# Shaping a nanobody's interface with a bacterial SRPBCC protein

The target is a bacterial SRPBCC domain-containing protein. Its binding site combines helices, strands and loops, mixing aromatic and methionine side chains with acidic ones.

Target sequence: MKNSHRNSALKIVRKFDVAPEKVFDAFTKPEAMRVWWTSDTEFDIDLKVGGQWTITREENDMTLTMTGEYLEVDPPHRLKYTIAMPQFSPNSDVIMIDIKPDRKGCVVTFVQTGKDIAAELHELPEGAVSESEKGWQQGFDLMAAAWKNKQE

Starting nanobody: EVQLVESGGGLVQPGGSLRLSCAASGRSISNSILAWYRQAPGKGRELVAGIDSGGSTKYADSVKGRFTISRDNAKNTLYLQMNSLRPEDTAVYYCAALLPSGPLVIAGYFSDYDYWGQGTLVTVSS

Computed backbone of the complex, before any changes:
């Protein structure tokens, strides 16, 4: 496949055996976010359109920051926000999360667009999995594991 | 994929200077956090200096005022200027790179830098 046909956006589709509200909370409420973020992570979240969010932790004597602004907040089905990691890039990407009921659970569609994800995907051999996809999928795997154990 | 190769180590007298280089290949490191670490015999690795993509720097207290970290993104290279060297600066010096990825860097699944060089030995002795 030639680079001219390569996607410039990251898309992930996952099924979960929990209600849409549980997934929405895991992206928006600090206590629920802890199922996939470390206990030393600091959250500062103003969950409304135009509100800011910041996630911060210390690693290797550095403060690592992820931050952005909410563009759409429609619980429990849709969330759209900007995302930046200022220590790595001056740019912001956009995350869109759509959560649809599916039987007793839900189907989550995650899409990341913007300059940073587009550049990352452009650098990959065709068929390779980007580091961003690996990171998001690992987060989704942690969510699934936490919710499976809770049902026990 | 990134490969990091350090150079510039060697034997130097106390009070002397050395300049370490770390050449990166495989892909650009412009959008990365870069660092120098060192490991003396029988000790763990410790941070010497770090620099982010915007040029903001951080130094271990033991090297402040004597060492300067810098980067040249056009040459895909990280530097460490070491002045007023002391015997306790004797160590193998490693460069390290952390590249951006989604929540991996922030979510706590990152336990170490993505890429490390093989190291260059600095010996400070009379």
């Amino acid at each position: 496949m030639k680079n001219s046909h390569r996607n410039s956006a990251l898309k992930i589709v996952r099924k979960f055996d929990v209600a849409p509200e549980k997934v929405f909370d895991a992206f928006t409420k600090p206590e629920a976010m802890r199922v996939w973020w470390t206990s030393d992570t600091e959250f500062d979240i103003d969950l409304k359109v135009g509100g800011q969010w910041t996630i911060t932790r210390e690693e290797n004597d550095m403060t690592l920051t992820m931050t952005g602004e909410y563009l759409e907040v429609d619980p429990p089905h849709r969330l759209k926000y900007t995302i930046a990691m200022p220590q790595f890039s001056p740019n912001s990407d956009v995350i869109m999360i759509d959560i649809k009921p599916d039987r007793k659970g839900c189907v989550v569609t995650f899409v990341q667009t913007g300059k940073d994800i587009a550049a990352e995907l452009h650098e990959l051999p065709e068929g390779a999995v980007s580091e961003s996809e690996k990171g998001w999928q690992q987060g989704f795997d942690l969510m699934a594991a936490a919710w499976k154990n809770k049902q026990e | 994929e990134v490969q990091l190769v350090e150079s510039g180590g060697g034997l130097v007298q106390p009070g002397g200077s050395l300049r370490l280089s770390c050449a990166a290949s495989g892909r650009s490191i412009s959008n990365s956090i870069l660092a120098w670490y060192r490991q003396a015999p029988g000790k763990g690795r410790e941070l010497v200096a770090g620099i982010d993509s915007g040029g903001s720097t951080k130094y271990a207290d033991s090297v402040k005022g004597r060492f300067t970290i810098s980067r040249d993104n056009a040459k895909n290279t990280l530097y460490l200027q070491m002045n007023s060297l002391r015997p306790e600066d004797t160590a193998v010096y490693y460069c390290a790179a952390l590249l951006p990825s989604g929540p991996l860097v922030i979510a706590g699944y990152f336990s170490d830098y993505d890429y490390w060089g093989q190291g260059t030995l600095v010996t400070v002795s009379s």

Numbering runs sequentially along each chain, without an antibody scheme. All structures and effects come from computed predictions and comparisons between them, not from measurement.

At the start, the binder's CDR1 and CDR2 meet the target loop bearing Q87 and F88. CDR3 spreads from there across the target's strands, its W36–T38 stretch and the helix around G135. Each variant is compared with its parent, the best design so far.

## Around the target's F88 and N60 loops

With P100W+S101K in place, the binder is predicted to outbind its parent. In CDR3, W100 keeps the proline's contact with target F88 and adds M85, while K101 lies against target E131 as the serine did. Binder N31 also gains target F88, though contacts with target W36 and I55 disappear. A larger nonpolar surface and a positive charge beside a glutamate could each help, but their shares cannot be separated. Both substitutions carry forward.

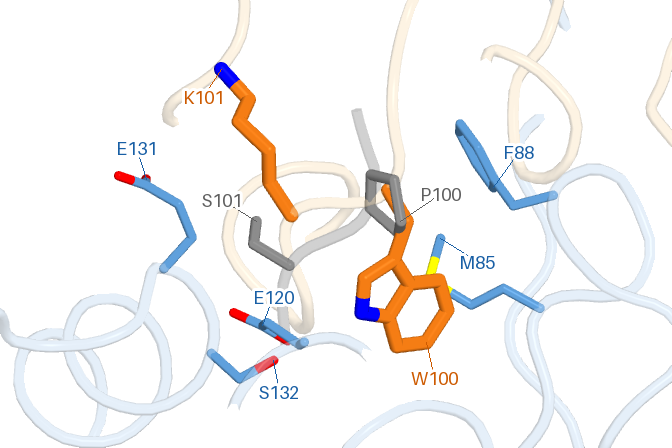
P100W+S101K near target M85, F88, E120 and E131, with old side chains gray, new ones orange and target residues blue. Dashes in these pictures mark polar contacts in a single prediction; the description keeps to bonds found in a majority of the models.

Predicted affinity following S53A is roughly maintained. This CDR2 serine hydrogen-bonds to the target backbone from P86 to S89. Alanine keeps only the backbone-to-backbone bond with Q87 and the packing against F88, so the hydroxyl seems dispensable. The parent stays.

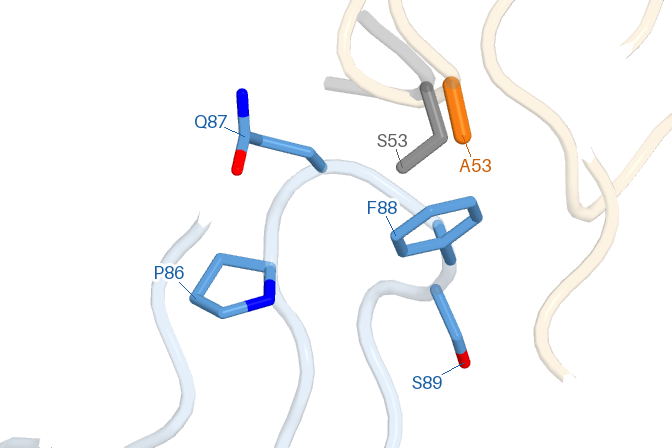
S53A beside target P86, Q87, F88 and S89.

The D112V variant is expected to leave the binder about as able to bind the target. Either side chain at this CDR3 position only grazes target N60, which may be why removing the charge matters little. Binder F110 loses target E59 without evident cost, and D112 is retained.

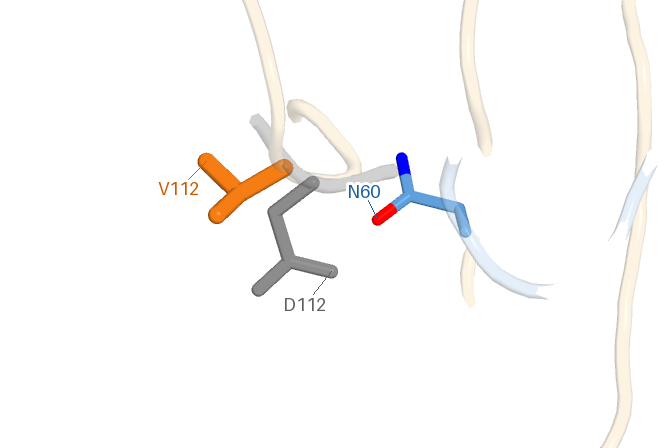
D112V near target N60.

S53K+L99I makes the binder bind far worse in the prediction. K53 loses the serine's side-chain hydrogen bonds, CDR3 position 99 still only brushes target F88, and binder N31 parts from F88. Alanine gave up the same bonds harmlessly, so lysine's bulk or charge, or isoleucine's effect on loop shape, is a likelier cause. Neither is kept.

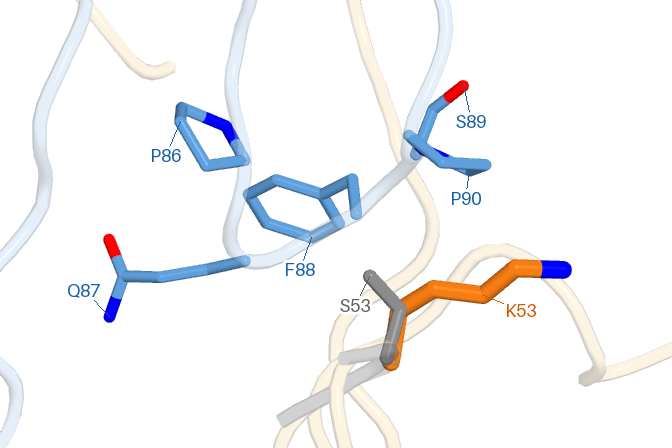
S53K beside target residues P86 through P90.

## CDR3 along the helix, CDR2 at the loop

K101H renders the binder neither more nor less potent in predicted binding. Histidine hydrogen-bonds to target E131, where lysine rested against it. Either polar side chain apparently suits this acidic neighbor, and K101 remains.

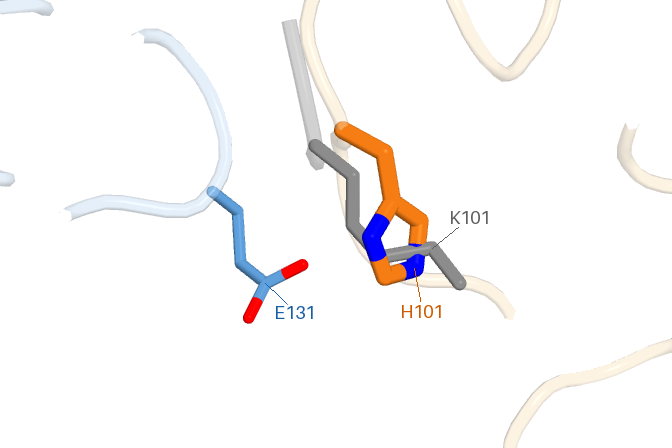
K101H next to target E131.

Given Y109T, computed binding stays about level. The CDR3 tyrosine leans on target Q138, whereas the shorter threonine hardly reaches Q138 or R57, and binder P103 picks up target S132. The ring appears nonessential, but the parent is unchanged.

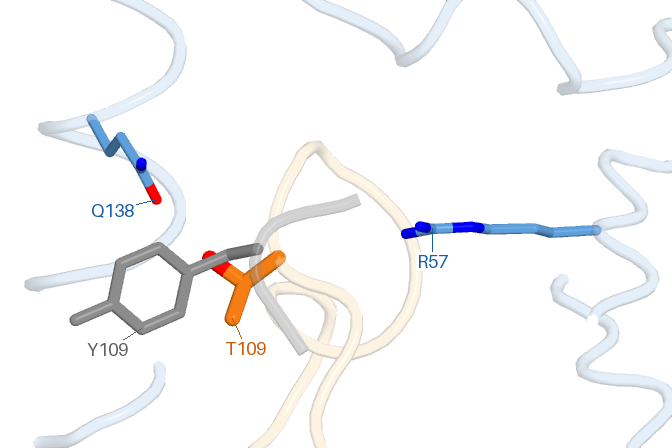
Y109T with target R57 and Q138.

With I106V in place, the modelled binder appears to match its parent. Removing one carbon costs this CDR3 residue its contact with target M85 and leaves it no stable partner. Binder W100 gains target D116, which might compensate. I106 is retained.

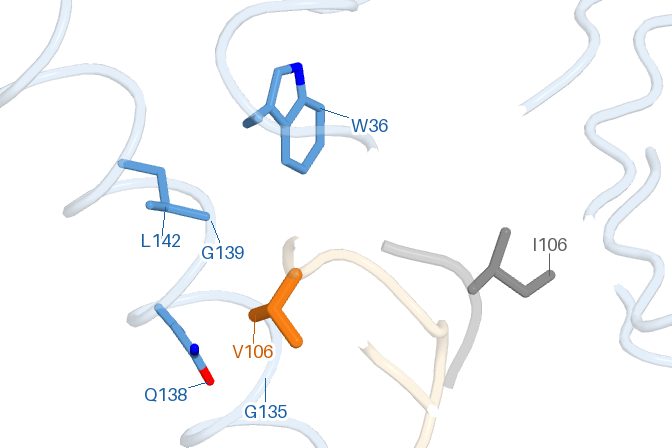
I106V, with the old binder overlaid on the new pose, near target W36, G135, Q138, G139 and L142.

Predicted affinity following S53F+I106D decreases. F53 trades side-chain hydrogen bonds for packing along target Q87 to P90. D106 loses target M85 and makes only glancing contacts, while binder A107 leaves target W37. Placing a carboxylate in nonpolar surroundings is a plausible penalty, although the phenylalanine may also contribute. The pair is set aside.

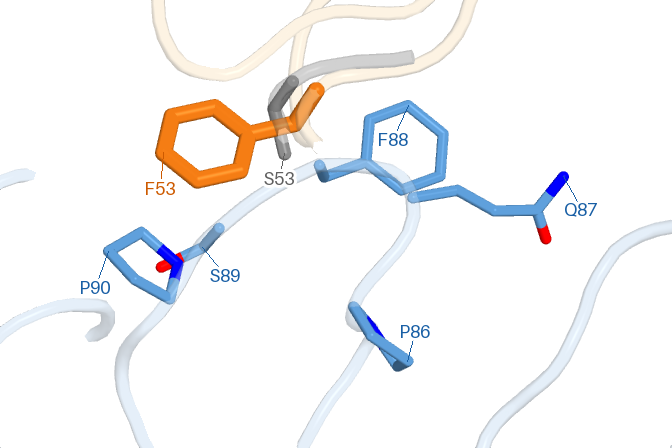
S53F alongside target residues P86 through P90.

The D52G variant is expected to leave the binder less able to bind. The CDR2 aspartate sits against target Q87, which glycine scarcely reaches, and binder N31 loses target F88. Glycine may both remove useful packing and loosen the loop, and D52 stays.

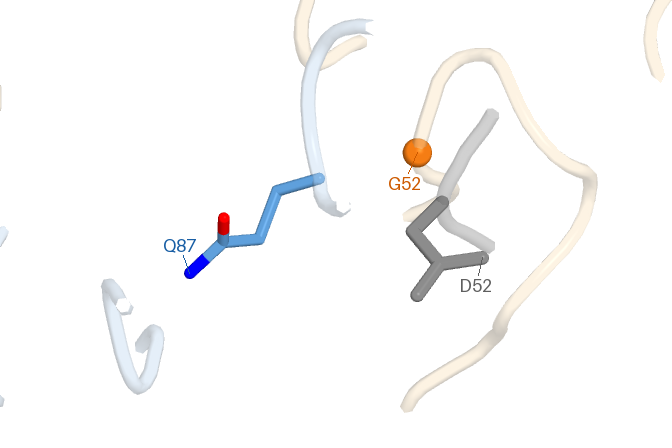
D52G beside target Q87.

## The target's tryptophans and methionines

A107M makes the binder bind better in the prediction. Alanine at this CDR3 position touches only target W37, whereas methionine also reaches W36 and G135. Its long, flexible, nonpolar side chain probably fits against the aromatic rings and fills space that alanine leaves open. Elsewhere, CDR3 gains target D116, S132 and K134 and loses E59. This variant becomes the parent.

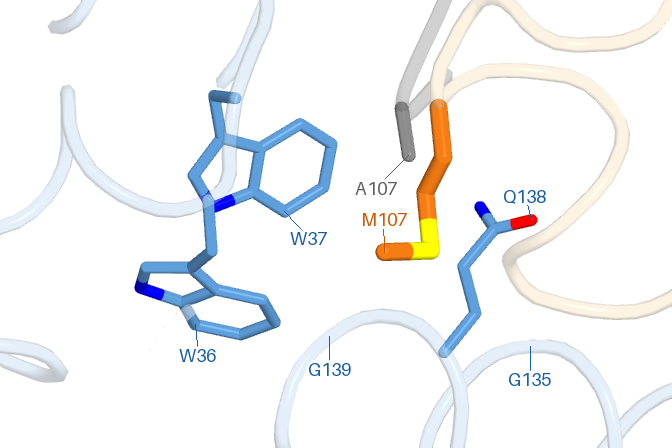
A107M among target W36, W37, G135, Q138 and G139.

V105Y renders the binder less potent in predicted binding. The CDR3 valine nestles against target M85 and F88, while tyrosine loses both and merely skims R57 and L64. Binder L104 also loses target K134. The ring seems too large for the space valine occupies, and V105 remains.

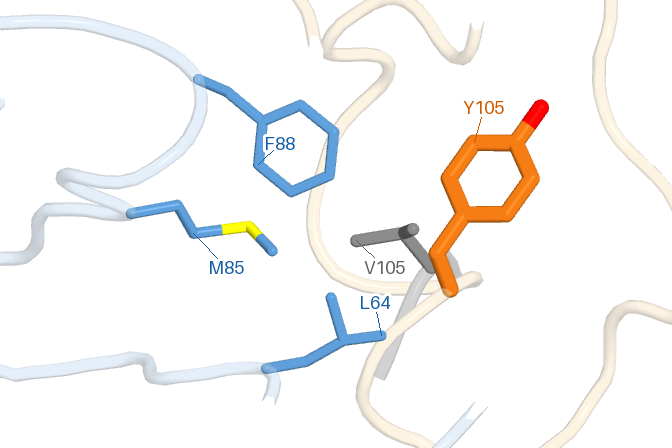
V105Y with target L64, M85 and F88.

Given D52I+Y113F, computed binding drops sharply. I52 still meets target Q87, and F113 in CDR3 still meets target M62. Binder S53 loses a hydrogen bond to target Q87, and binder M107 loses target G135, but these modest shifts do not explain so large a fall. Neither substitution can be blamed alone, and neither is kept.

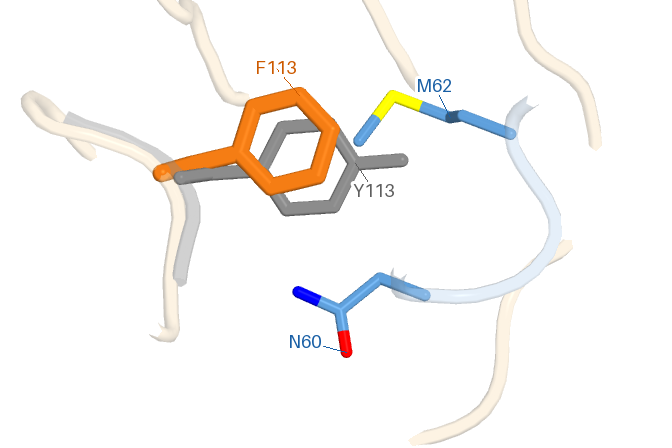
Y113F near target N60 and M62.

## The CDR1 edge

With N31R in place, the binder is predicted to outbind its parent. Asparagine rests on target F88, while arginine gives up that contact and forms a salt bridge with target E123. That helix also carries D116 and E120, so a long, positively charged side chain plausibly suits it. R31 carries forward.

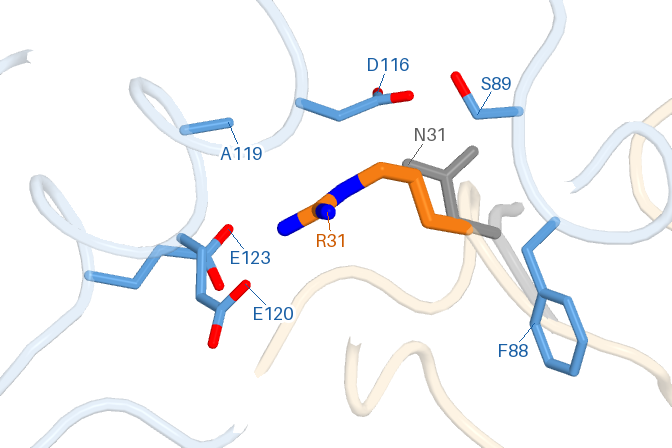
N31R with target F88, D116, E120 and E123.

## CDR3 between the strands and the tryptophans

Predicted affinity following I106Y is roughly maintained. In this parent, isoleucine contacts target W37, L64, T65, M66 and M85. Tyrosine exchanges W37 for F88 and hydrogen-bonds to target Q87, while binder P103 replaces V105 against target M85. Gains and losses may cancel, and I106 stays.

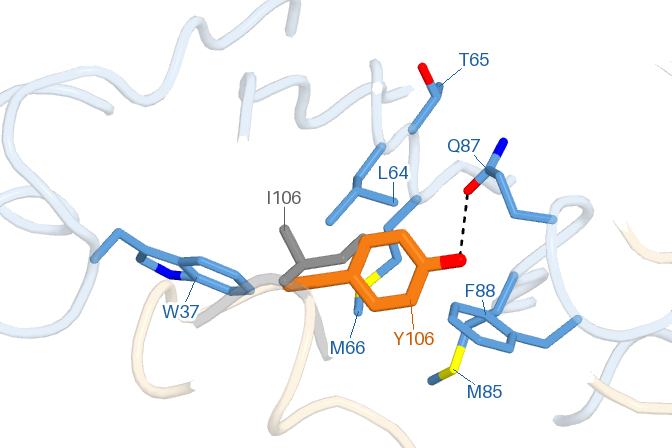
I106Y among target W37, L64, M66, M85, Q87 and F88.

The G108S variant is expected to leave the binder less able to bind. Glycine lightly touches target T38 and R57, and serine adds only faint contact with W36 and W37. Other contacts rearrange: binder R31 switches its salt bridge from target E123 to D116, and binder W100 loses target E120. Serine may disturb the pose while offering little packing in return, and it is not kept.

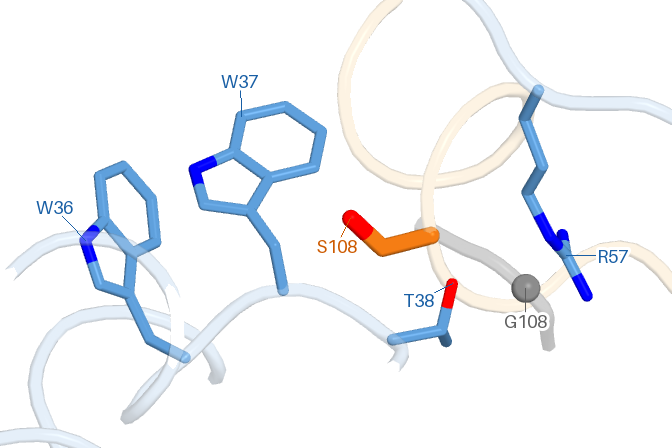
G108S near target W36, W37, T38 and R57.

G108W makes the binder bind about the same in the prediction. Tryptophan lies against target W36, W37, G135, Q138 and G139, and the residue hydrogen-bonds to R57 and the backbone of W36. However, binder R31 loses its salt bridge and binder S53 loses some hydrogen bonds. Unlike serine, tryptophan may add enough packing to repay the cost of replacing glycine. The parent stays.

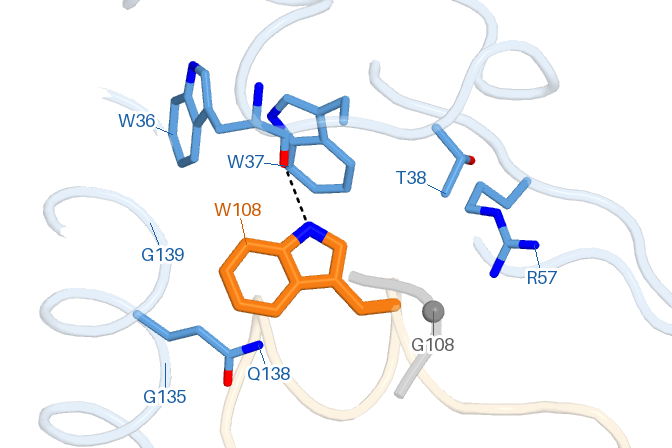
G108W among target W36, W37, R57, G135, Q138 and G139.

## The whole interface

The best design carries N31R+P100W+S101K+A107M and is predicted to bind far better than the start.

Final sequence: EVQLVESGGGLVQPGGSLRLSCAASGRSISRSILAWYRQAPGKGRELVAGIDSGGSTKYADSVKGRFTISRDNAKNTLYLQMNSLRPEDTAVYYCAALLWKGPLVIMGYFSDYDYWGQGTLVTVSS

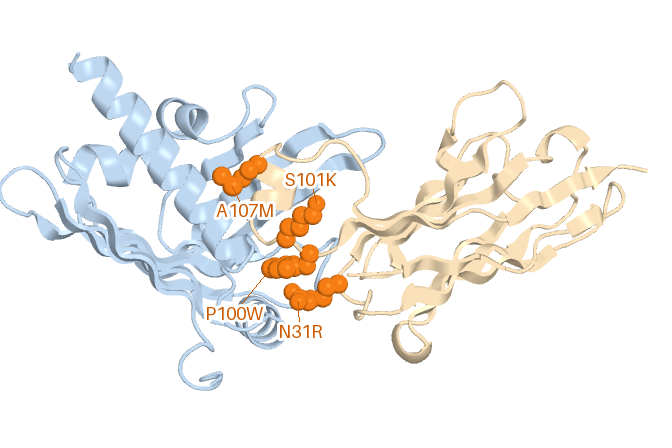
The final complex, with the target pale blue, the binder pale orange and side chains that differ from the start as orange spheres.

The predictions favor a CDR3 that covers the target's nonpolar patches: methionine at binder position 107 against target W36 and W37, and compact valine at 105 against target M85 and F88. Tryptophan at 100 shares the latter patch and is favored together with lysine at 101, where histidine serves about as well beside target E131. Binder position 106 accepts isoleucine, valine or tyrosine.

Around this core, the predictions favor arginine at binder position 31 facing the acidic helix, aspartate retained at 52, and a small residue at 53. Binder positions 109 and 112 tolerate the substitutions tried, and glycine suffices at 108.

They disfavor D52G, V105Y and G108S, along with the pairs S53F+I106D and, most strongly, S53K+L99I and D52I+Y113F. Extra contacts alone do not ensure better predicted binding, so weigh what a larger side chain gains against what the rest of the interface gives up.